# Swapping side chains in an antibody against a BlaI-family regulator

The target was a BlaI/MecI/CopY family transcriptional regulator from *Reichenbachiella* sp. Its site combined helices with neighbouring strands and loops, presenting tyrosines, arginines, and aliphatic and polar side chains to an antibody Fv.

Target: MNAQELNKRERQILDIIYQLHEASVQEVVDRIADAPSYNAIRVTMYLLENKGFLIHRREGAKYIFKAKKAKTEAGNSALDHILVTFFEGSIPKLVNSLMGSSSKNLSKQELKELEALIEKKKKQENNQS

Starting Fv: VH: QVQLQQSGAELVKPGASVKLSCKASGYTFTDYFMYWVKQRPGQGLEWIGEIFPANGNTNFNEKFKSKATLTVDKSSSTAYMQLSSLTSEDSAVYYCTRGDDSGYWGQGTLVTVSA VL: DIQMTQSPASLSVSVGETVTITCRASENIYKNLAWYQQKQGKSPQLLVYAADNLEDGVPSRFSGSGSGTQYSLKINSLQSEDFGSYYCQHYIGDVHTFGGGTKLEIK

In silico complex, binder last:
């Protein structure tokens, strides 16, 4: 999905739909503090679909919207943006920042899992050489 | 100033089709739904359906799904409703209205179906 | 589709009386309900949106209330210009329906 500028409300709605997996207009309205009118949210969701960010199915008298792009693919795109914008494309700098936070303590099991991933990556590079 | 200007009265024969227009001005036509409403003489309001001009998507009251066809011309900011296979039950005033709970209505178009 | 049951179908009342018109929806409409007034030979005019928000320029003797499936329009101290027809409409989902209407007539 090509990057298009989304305004604040459009981004908010898209993020809510990623969290809910699928949603009616009312379900999106319920997740917004100080929501604008139902019809304002409905129009924005139709515009997001027109821009290629949402698809729908009909369920009775209403649309149920979901993201066109898979949650994992959208998450990977967001990570790439953060990596480039704030960490100069350096994965070690990103990881160091995450591990340096007092709220991001890794368990022993998580450390083992990370070690396994690093070893798997090293094997992939050795097989190519 | 938002305005919805509807086409003039129609006198048509049973079995024919008619195409009604609703020209919008004073707002961004593609940012709002357009609803259509029927009112037979001395009777209440019936919601027919809606169109989203940005992409042409439509939703209908099931009663009208085979009767009405909704289209738009974005370049002229005009919405259209075509009524097919007309009968005397289709004799009514037809309104267009902007579907954002803001209360903008056209003046109505009288359709009279007479043999 | 969500069905709207509006009552009463007609009322015969005097100037100065208080009137209550009700609408019942067949399922929760989350306050997505409007009230319209229609005078003979004219387009409907919005009175109330979002169940209880008065449209600009509408006299304060009108008020809307309700939630869930039950909604009301109240007219305090009825005036001669208030006679006409009244309609509720829900606007949740992609099919929006009107109530059957209430004809308000002078006694």

Nothing was measured: all structures and binding effects were computed. Numbering runs sequentially along each chain; antibody residues are labelled VH or VL, and unlabelled residues are the target's. Each mutant was compared with the baseline, the best design so far.

## VL p.Val95Gly

VL Val95, which rested against Ala61 and shared a backbone hydrogen bond with it, became glycine. The predicted effect was neutral, and the baseline stayed. Glycine only grazed Ala61, while VL Asp94 switched its salt bridge from Arg42 to Arg58 and lost hydrogen bonds to Tyr46 and Tyr63. The new pairing may have offset the losses.

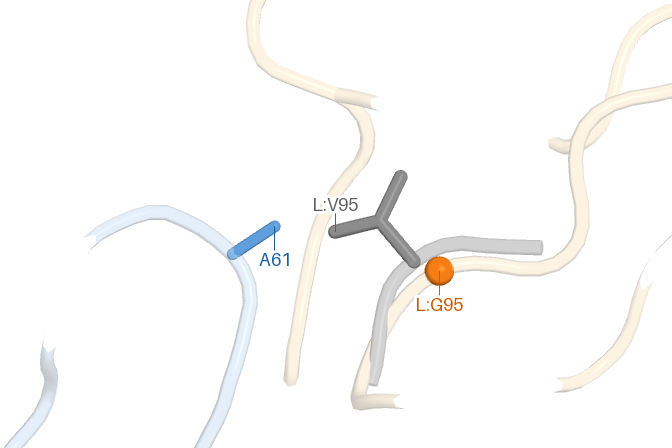
VL p.Val95Gly beside Ala61, with the old side chain gray, the new one orange and target residues blue. The close-ups each come from a single predicted structure, whose polar contacts are dashed; the description keeps to bonds found in a majority of the models.

## VH p.Phe52Asn

Asparagine replaced VH Phe52, whose ring covered Val43, Tyr46 and Leu47. This was predicted to impair binding severely. No reliable pose emerged, but a small amide probably made a poor cover for this hydrophobic patch.

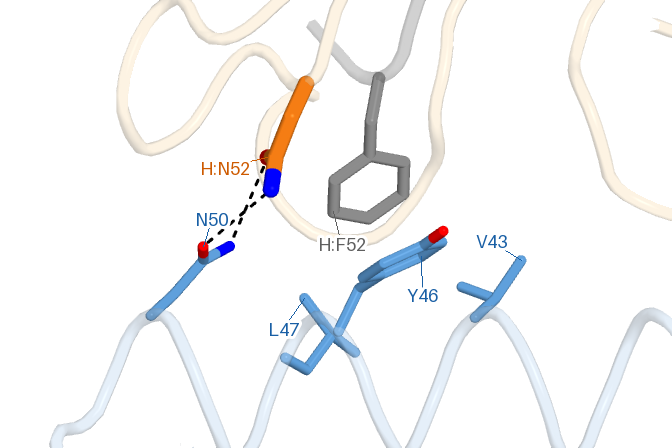
VH p.Phe52Asn with Val43, Tyr46, Leu47 and Asn50.

## VL p.Asp94Glu and VL p.Val95Pro

VL Asp94, which paired with Arg42 and hydrogen-bonded to Tyr46 and the backbones of Ala61 and Tyr63, became glutamate. VL Val95, against Ala61, became proline. The predicted effect was negative, and the pose uncertain. Either the longer acid or proline's restricted backbone could have disturbed this network.

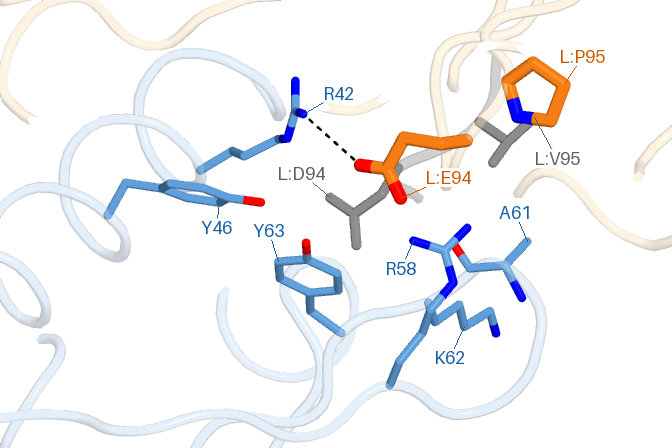
VL p.Asp94Glu and VL p.Val95Pro near Arg42, Tyr46, Ala61 and Tyr63.

## VH p.Tyr35Ile and VH p.Glu50Tyr

Isoleucine replaced VH Tyr35, which brushed Asn39 and Arg42, and tyrosine replaced VH Glu50, a salt-bridge partner of Arg42. Predicted binding suffered greatly, with no dependable pose. Losing the charge pair was a plausible cause, though neither swap was tested alone.

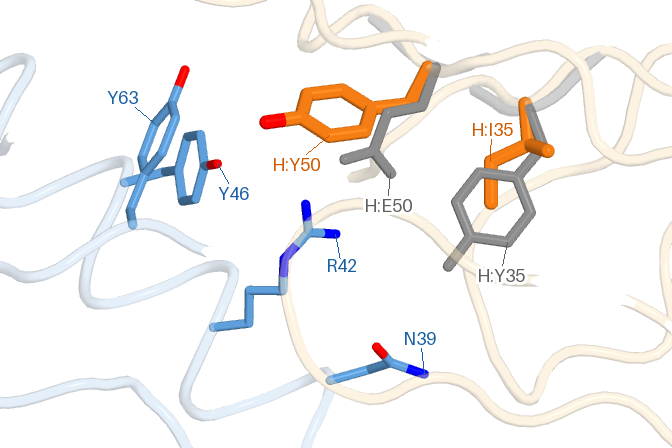
VH p.Tyr35Ile and VH p.Glu50Tyr laid onto the baseline pose near Asn39, Arg42, Tyr46 and Tyr63.

## VL p.Asn32Met

VL Asn32 hydrogen-bonded to Gln26 and lay against Tyr38. Swapping it for methionine had a strongly negative predicted effect. The complex could not be placed reliably; the longer, nonpolar side chain presumably could not stand in for the amide beside Gln26.

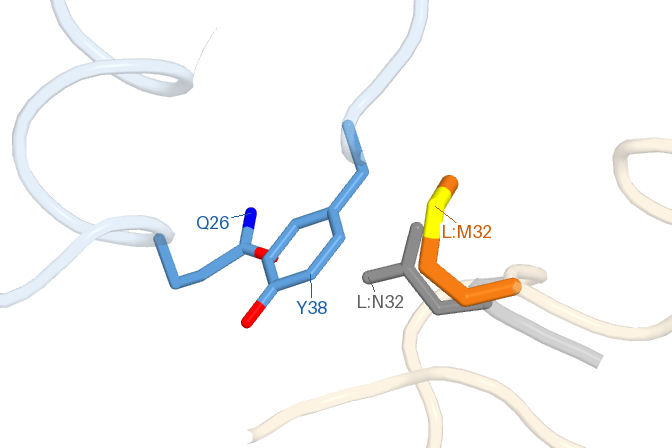
VL p.Asn32Met with Gln26 and Tyr38.

## VH p.Ala54Asn and VL p.Tyr91Leu

VH Ala54, skimming Leu47 and Asn50, became asparagine, while VL Tyr91, skimming Tyr38 and Asn39, became leucine. The pair was predicted to impair binding.

VH Asn54 met Leu47 and hydrogen-bonded to Asn50, the VH Gly99 backbone bonded to Asn39, and VL Leu91 remained marginal. However, VH Asn59 lost its bond to Tyr46, VL Ile92 left Gln26, and VL Asp94 left Lys62. These losses may have outweighed the gains.

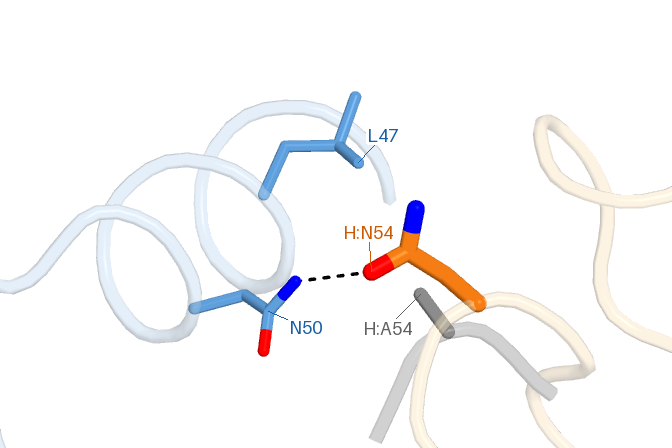
VH p.Ala54Asn with Leu47 and Asn50.

## VH p.Phe52Tyr and VH p.Asp101Asn

This mutant added a hydroxyl to VH Phe52, over Val43, Tyr46 and Leu47, and neutralized VH Asp101, which lightly touched Ser37 and Asn39. The predicted effect was sharply negative. Without a trustworthy pose, a buried hydroxyl and the lost charge both remained possible causes.

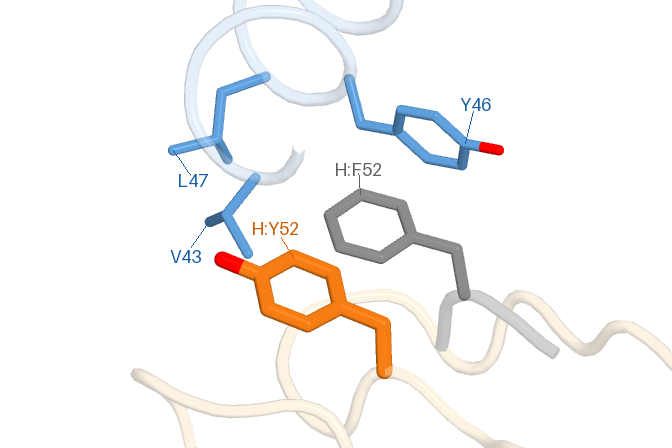
VH p.Phe52Tyr with Val43, Tyr46 and Leu47.

## VH p.Phe33Trp and VL p.Tyr30Phe

VH Phe33, nestled against Arg42, Val43 and Tyr46, grew to tryptophan, and VL Tyr30, against Gln26, lost its hydroxyl. Together they were predicted to impair binding greatly, leaving the pose unresolved. Tryptophan may have crowded the helix, although the VL swap could also have mattered.

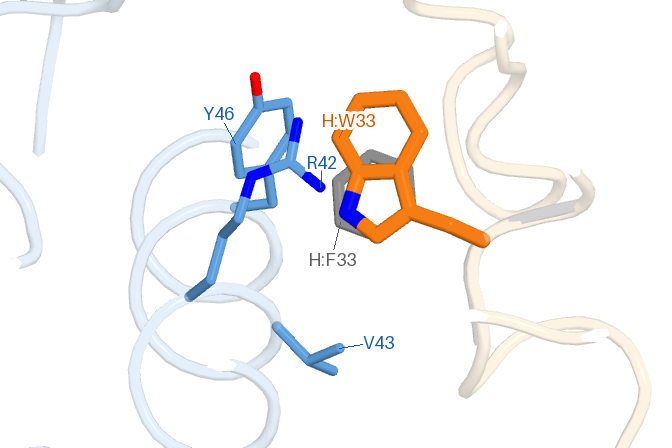
VH p.Phe33Trp laid onto the baseline pose beside Arg42, Val43 and Tyr46.

## VH p.Phe33Ile and VH p.Asp101Thr

Isoleucine replaced VH Phe33 against Arg42, Val43 and Tyr46, and threonine replaced VH Asp101 at the edge of Ser37 and Asn39. A large negative effect was predicted, without a convincing pose. Perhaps a branched side chain could not reproduce the ring's flat surface, or the acid was missed.

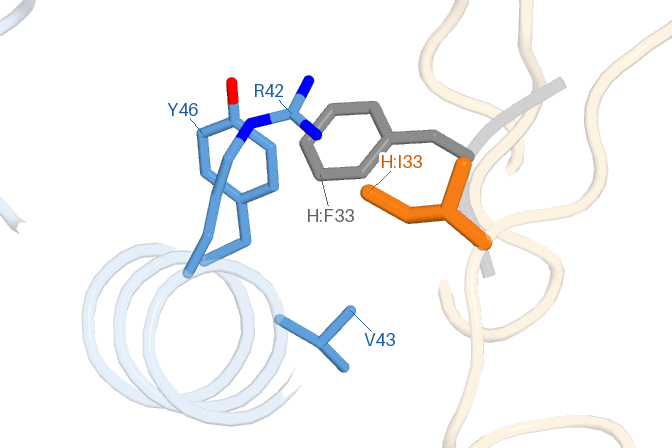
VH p.Phe33Ile with Arg42, Val43 and Tyr46.

## VL p.Ile92Leu and VL p.Val95Leu

Leucines replaced VL Ile92, which contacted Gln26 and Tyr38, and VL Val95, which contacted Ala61. The mutant was predicted to improve binding and became the baseline.

Both leucines kept the old contacts. In addition, VL Tyr91 settled against Tyr38 and Asn39, and VH Asp101 hydrogen-bonded to Ser37. Changing shape while staying hydrophobic may have helped other residues seat more closely.

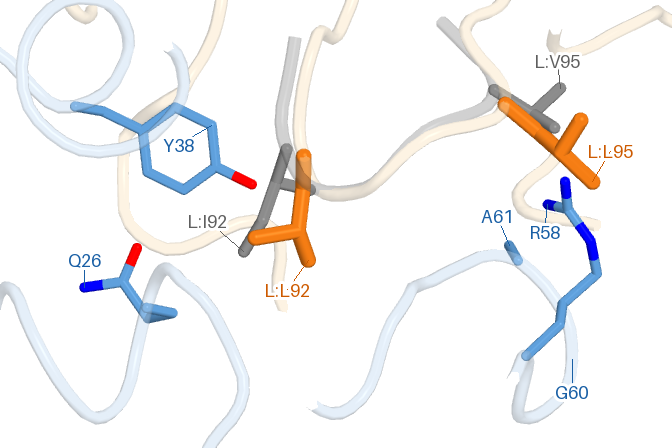
VL p.Ile92Leu and VL p.Val95Leu near Gln26, Tyr38 and Ala61.

## VL p.Asn32Leu and VL p.Leu95Trp

VL Asn32, the partner of Gln26 and Tyr38, became leucine, and VL Leu95, on Ala61, became tryptophan. The predicted effect was strongly negative. The new residues still touched Tyr38 and Ala61, but the hydrogen bonds to Gln26 and the Ala61 backbone vanished. VL Tyr91 also left Asn39, and VL Leu92 left Gln26. Hydrophobic bulk apparently could not compensate.

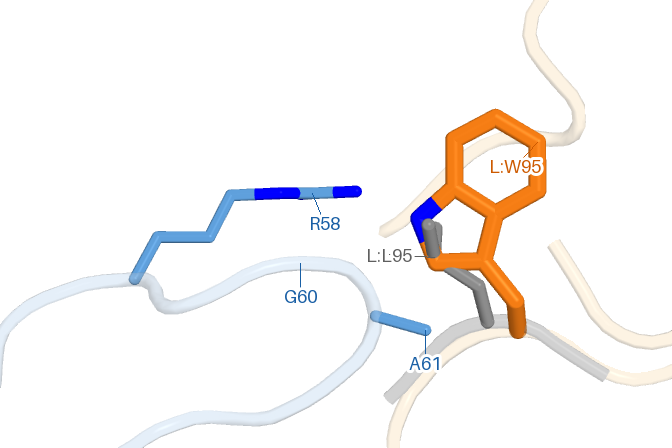
VL p.Leu95Trp with Arg58, Gly60 and Ala61.

## VH p.Thr30Val and VH p.Asn59Phe

Valine replaced VH Thr30, which scarcely reached Leu47, and phenylalanine replaced VH Asn59, which hydrogen-bonded to Tyr46, Arg58 and Tyr63. These swaps were predicted to impair binding severely. The pose was uncertain, but phenylalanine's inability to make the amide's bonds seemed the likelier cause.

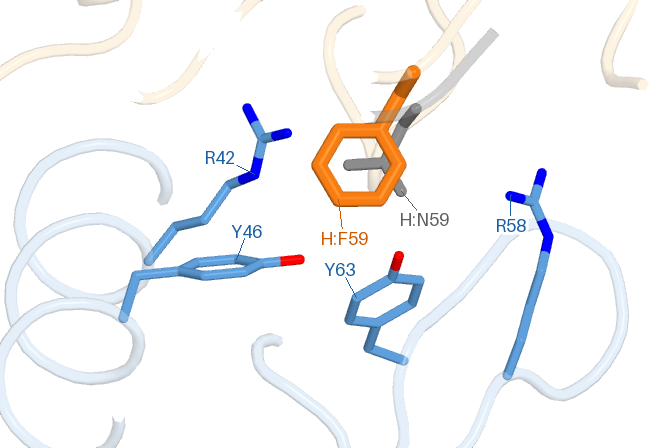
VH p.Asn59Phe with Arg42, Tyr46, Arg58 and Tyr63.

## VH p.Phe33Asp and VL p.Asn32Tyr

VH Phe33, against Arg42, Val43 and Tyr46, became aspartate, while VL Asn32, against Gln26 and Tyr38, became tyrosine. The predicted effect was large and negative, and no firm pose emerged. Putting charge beside Val43 or crowding Gln26 could each have contributed.

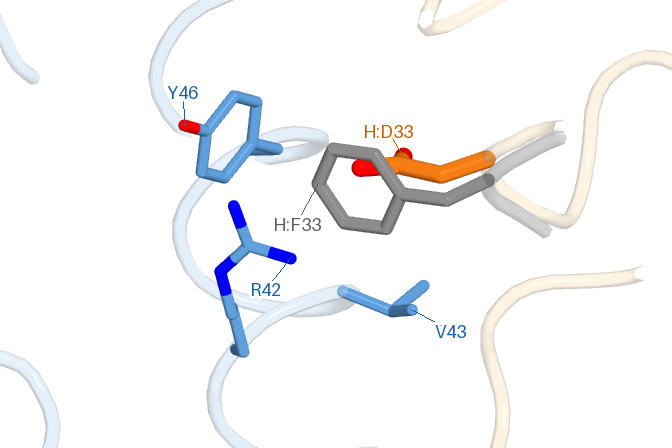
VH p.Phe33Asp laid onto the baseline pose beside Arg42, Val43 and Tyr46.

## VL p.Gly93Asn

VL Gly93, whose backbone hydrogen-bonded to Tyr38 and Arg42, became asparagine. The predicted effect was positive, and the swap joined the baseline. VL Asn93 kept those bonds and reached Lys62. That added contact probably outweighed VL Asp94 leaving Lys62 and VL Leu95 losing its backbone bond with Ala61.

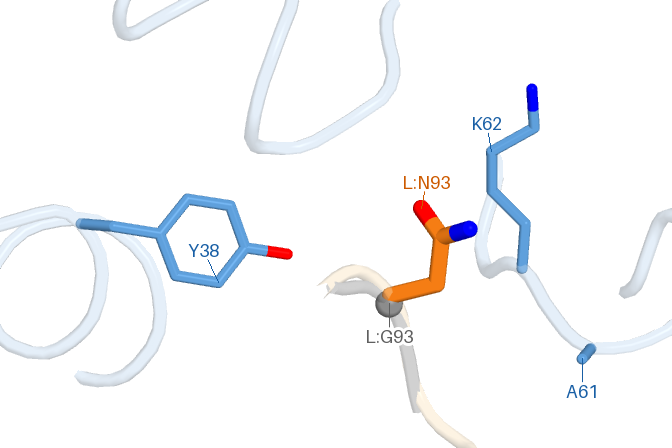
VL p.Gly93Asn with Tyr38, Ala61 and Lys62.

## VH p.Asn55Ser and VH p.Asn57Leu

Serine replaced VH Asn55, against Asn50, and leucine replaced VH Asn57, which only brushed Tyr46, Glu49, His56 and Tyr63. Predicted to improve binding, both swaps were carried forward. VH Ser55 retained the Asn50 contact, while VH Leu57 lay against Tyr46 and His56. Leucine's nonpolar surface likely suited those rings, though serine may have contributed too.

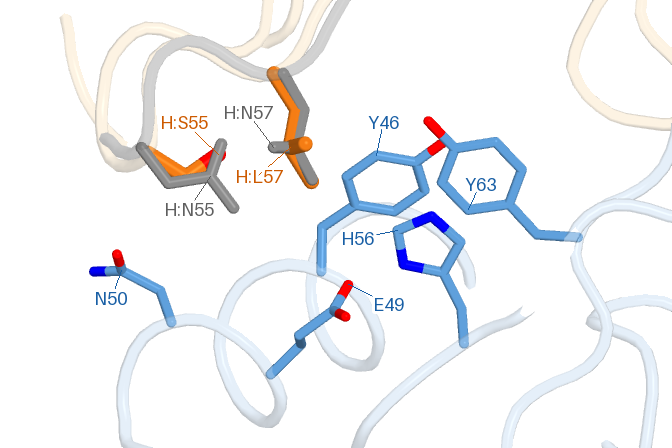
VH p.Asn55Ser and VH p.Asn57Leu near Tyr46, Asn50 and His56.

## VH p.Tyr35His and VH p.Asn59Met

VH Tyr35, on the fringe of Asn39 and Arg42, became histidine, and VH Asn59, bonded to Tyr46, Arg58 and Tyr63, became methionine. The mutant was predicted to impair binding greatly.

VH His35 made no lasting contact, and VH Met59 touched Arg58 and Tyr63 without hydrogen bonds. VL Asn93 also lost its bond to Arg42, as did VL Asp94 its bonds to Ala61 and Tyr63, suggesting an interdependent polar network across both chains.

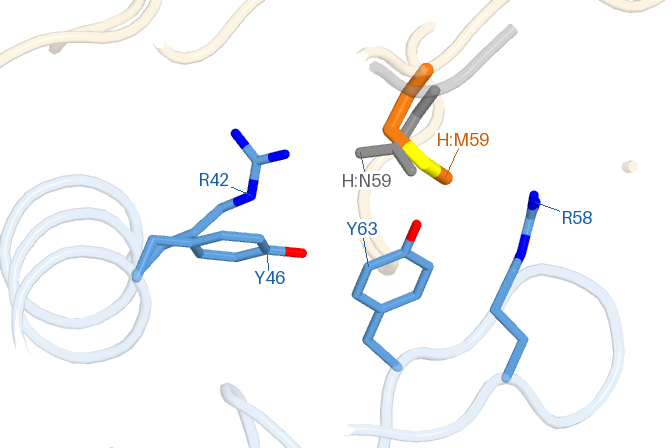
VH p.Asn59Met with Arg42, Tyr46, Arg58 and Tyr63.

## The resulting design

The best design combined VH p.Asn55Ser and p.Asn57Leu with VL p.Ile92Leu, p.Gly93Asn and p.Val95Leu. Its predicted binding was far better than the starting Fv's, and its interface was modelled with confidence.

Final Fv: VH: QVQLQQSGAELVKPGASVKLSCKASGYTFTDYFMYWVKQRPGQGLEWIGEIFPASGLTNFNEKFKSKATLTVDKSSSTAYMQLSSLTSEDSAVYYCTRGDDSGYWGQGTLVTVSA VL: DIQMTQSPASLSVSVGETVTITCRASENIYKNLAWYQQKQGKSPQLLVYAADNLEDGVPSRFSGSGSGTQYSLKINSLQSEDFGSYYCQHYLNDLHTFGGGTKLEIK

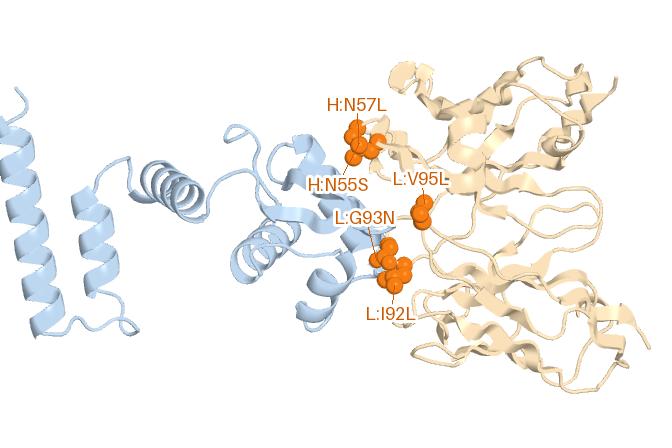
The final complex, with the target pale blue, the Fv pale orange and changed side chains as orange spheres.

## What this target wants

The predictions favored phenylalanines at VH 33 and VH 52 over the helical patch around Val43 and Tyr46. They also favored keeping the surrounding polar partners: VH Glu50 and VL Asp94 for Arg42, VL Asn32 for Gln26, and VH Asn59 for Tyr46, Arg58 and Tyr63.

Predicted gains came beside these anchors: asparagine at VL 93 reaching Lys62, leucines together at VL 92 and VL 95, and leucine at VH 57 against Tyr46 and His56, paired with serine at VH 55.

Although much of the evidence came from paired swaps, the predictions argued against resizing the central rings or making them polar, removing or lengthening the acids at Arg42, and trading the hydrogen-bonding amides at VL 32 and VH 59 for hydrophobic bulk.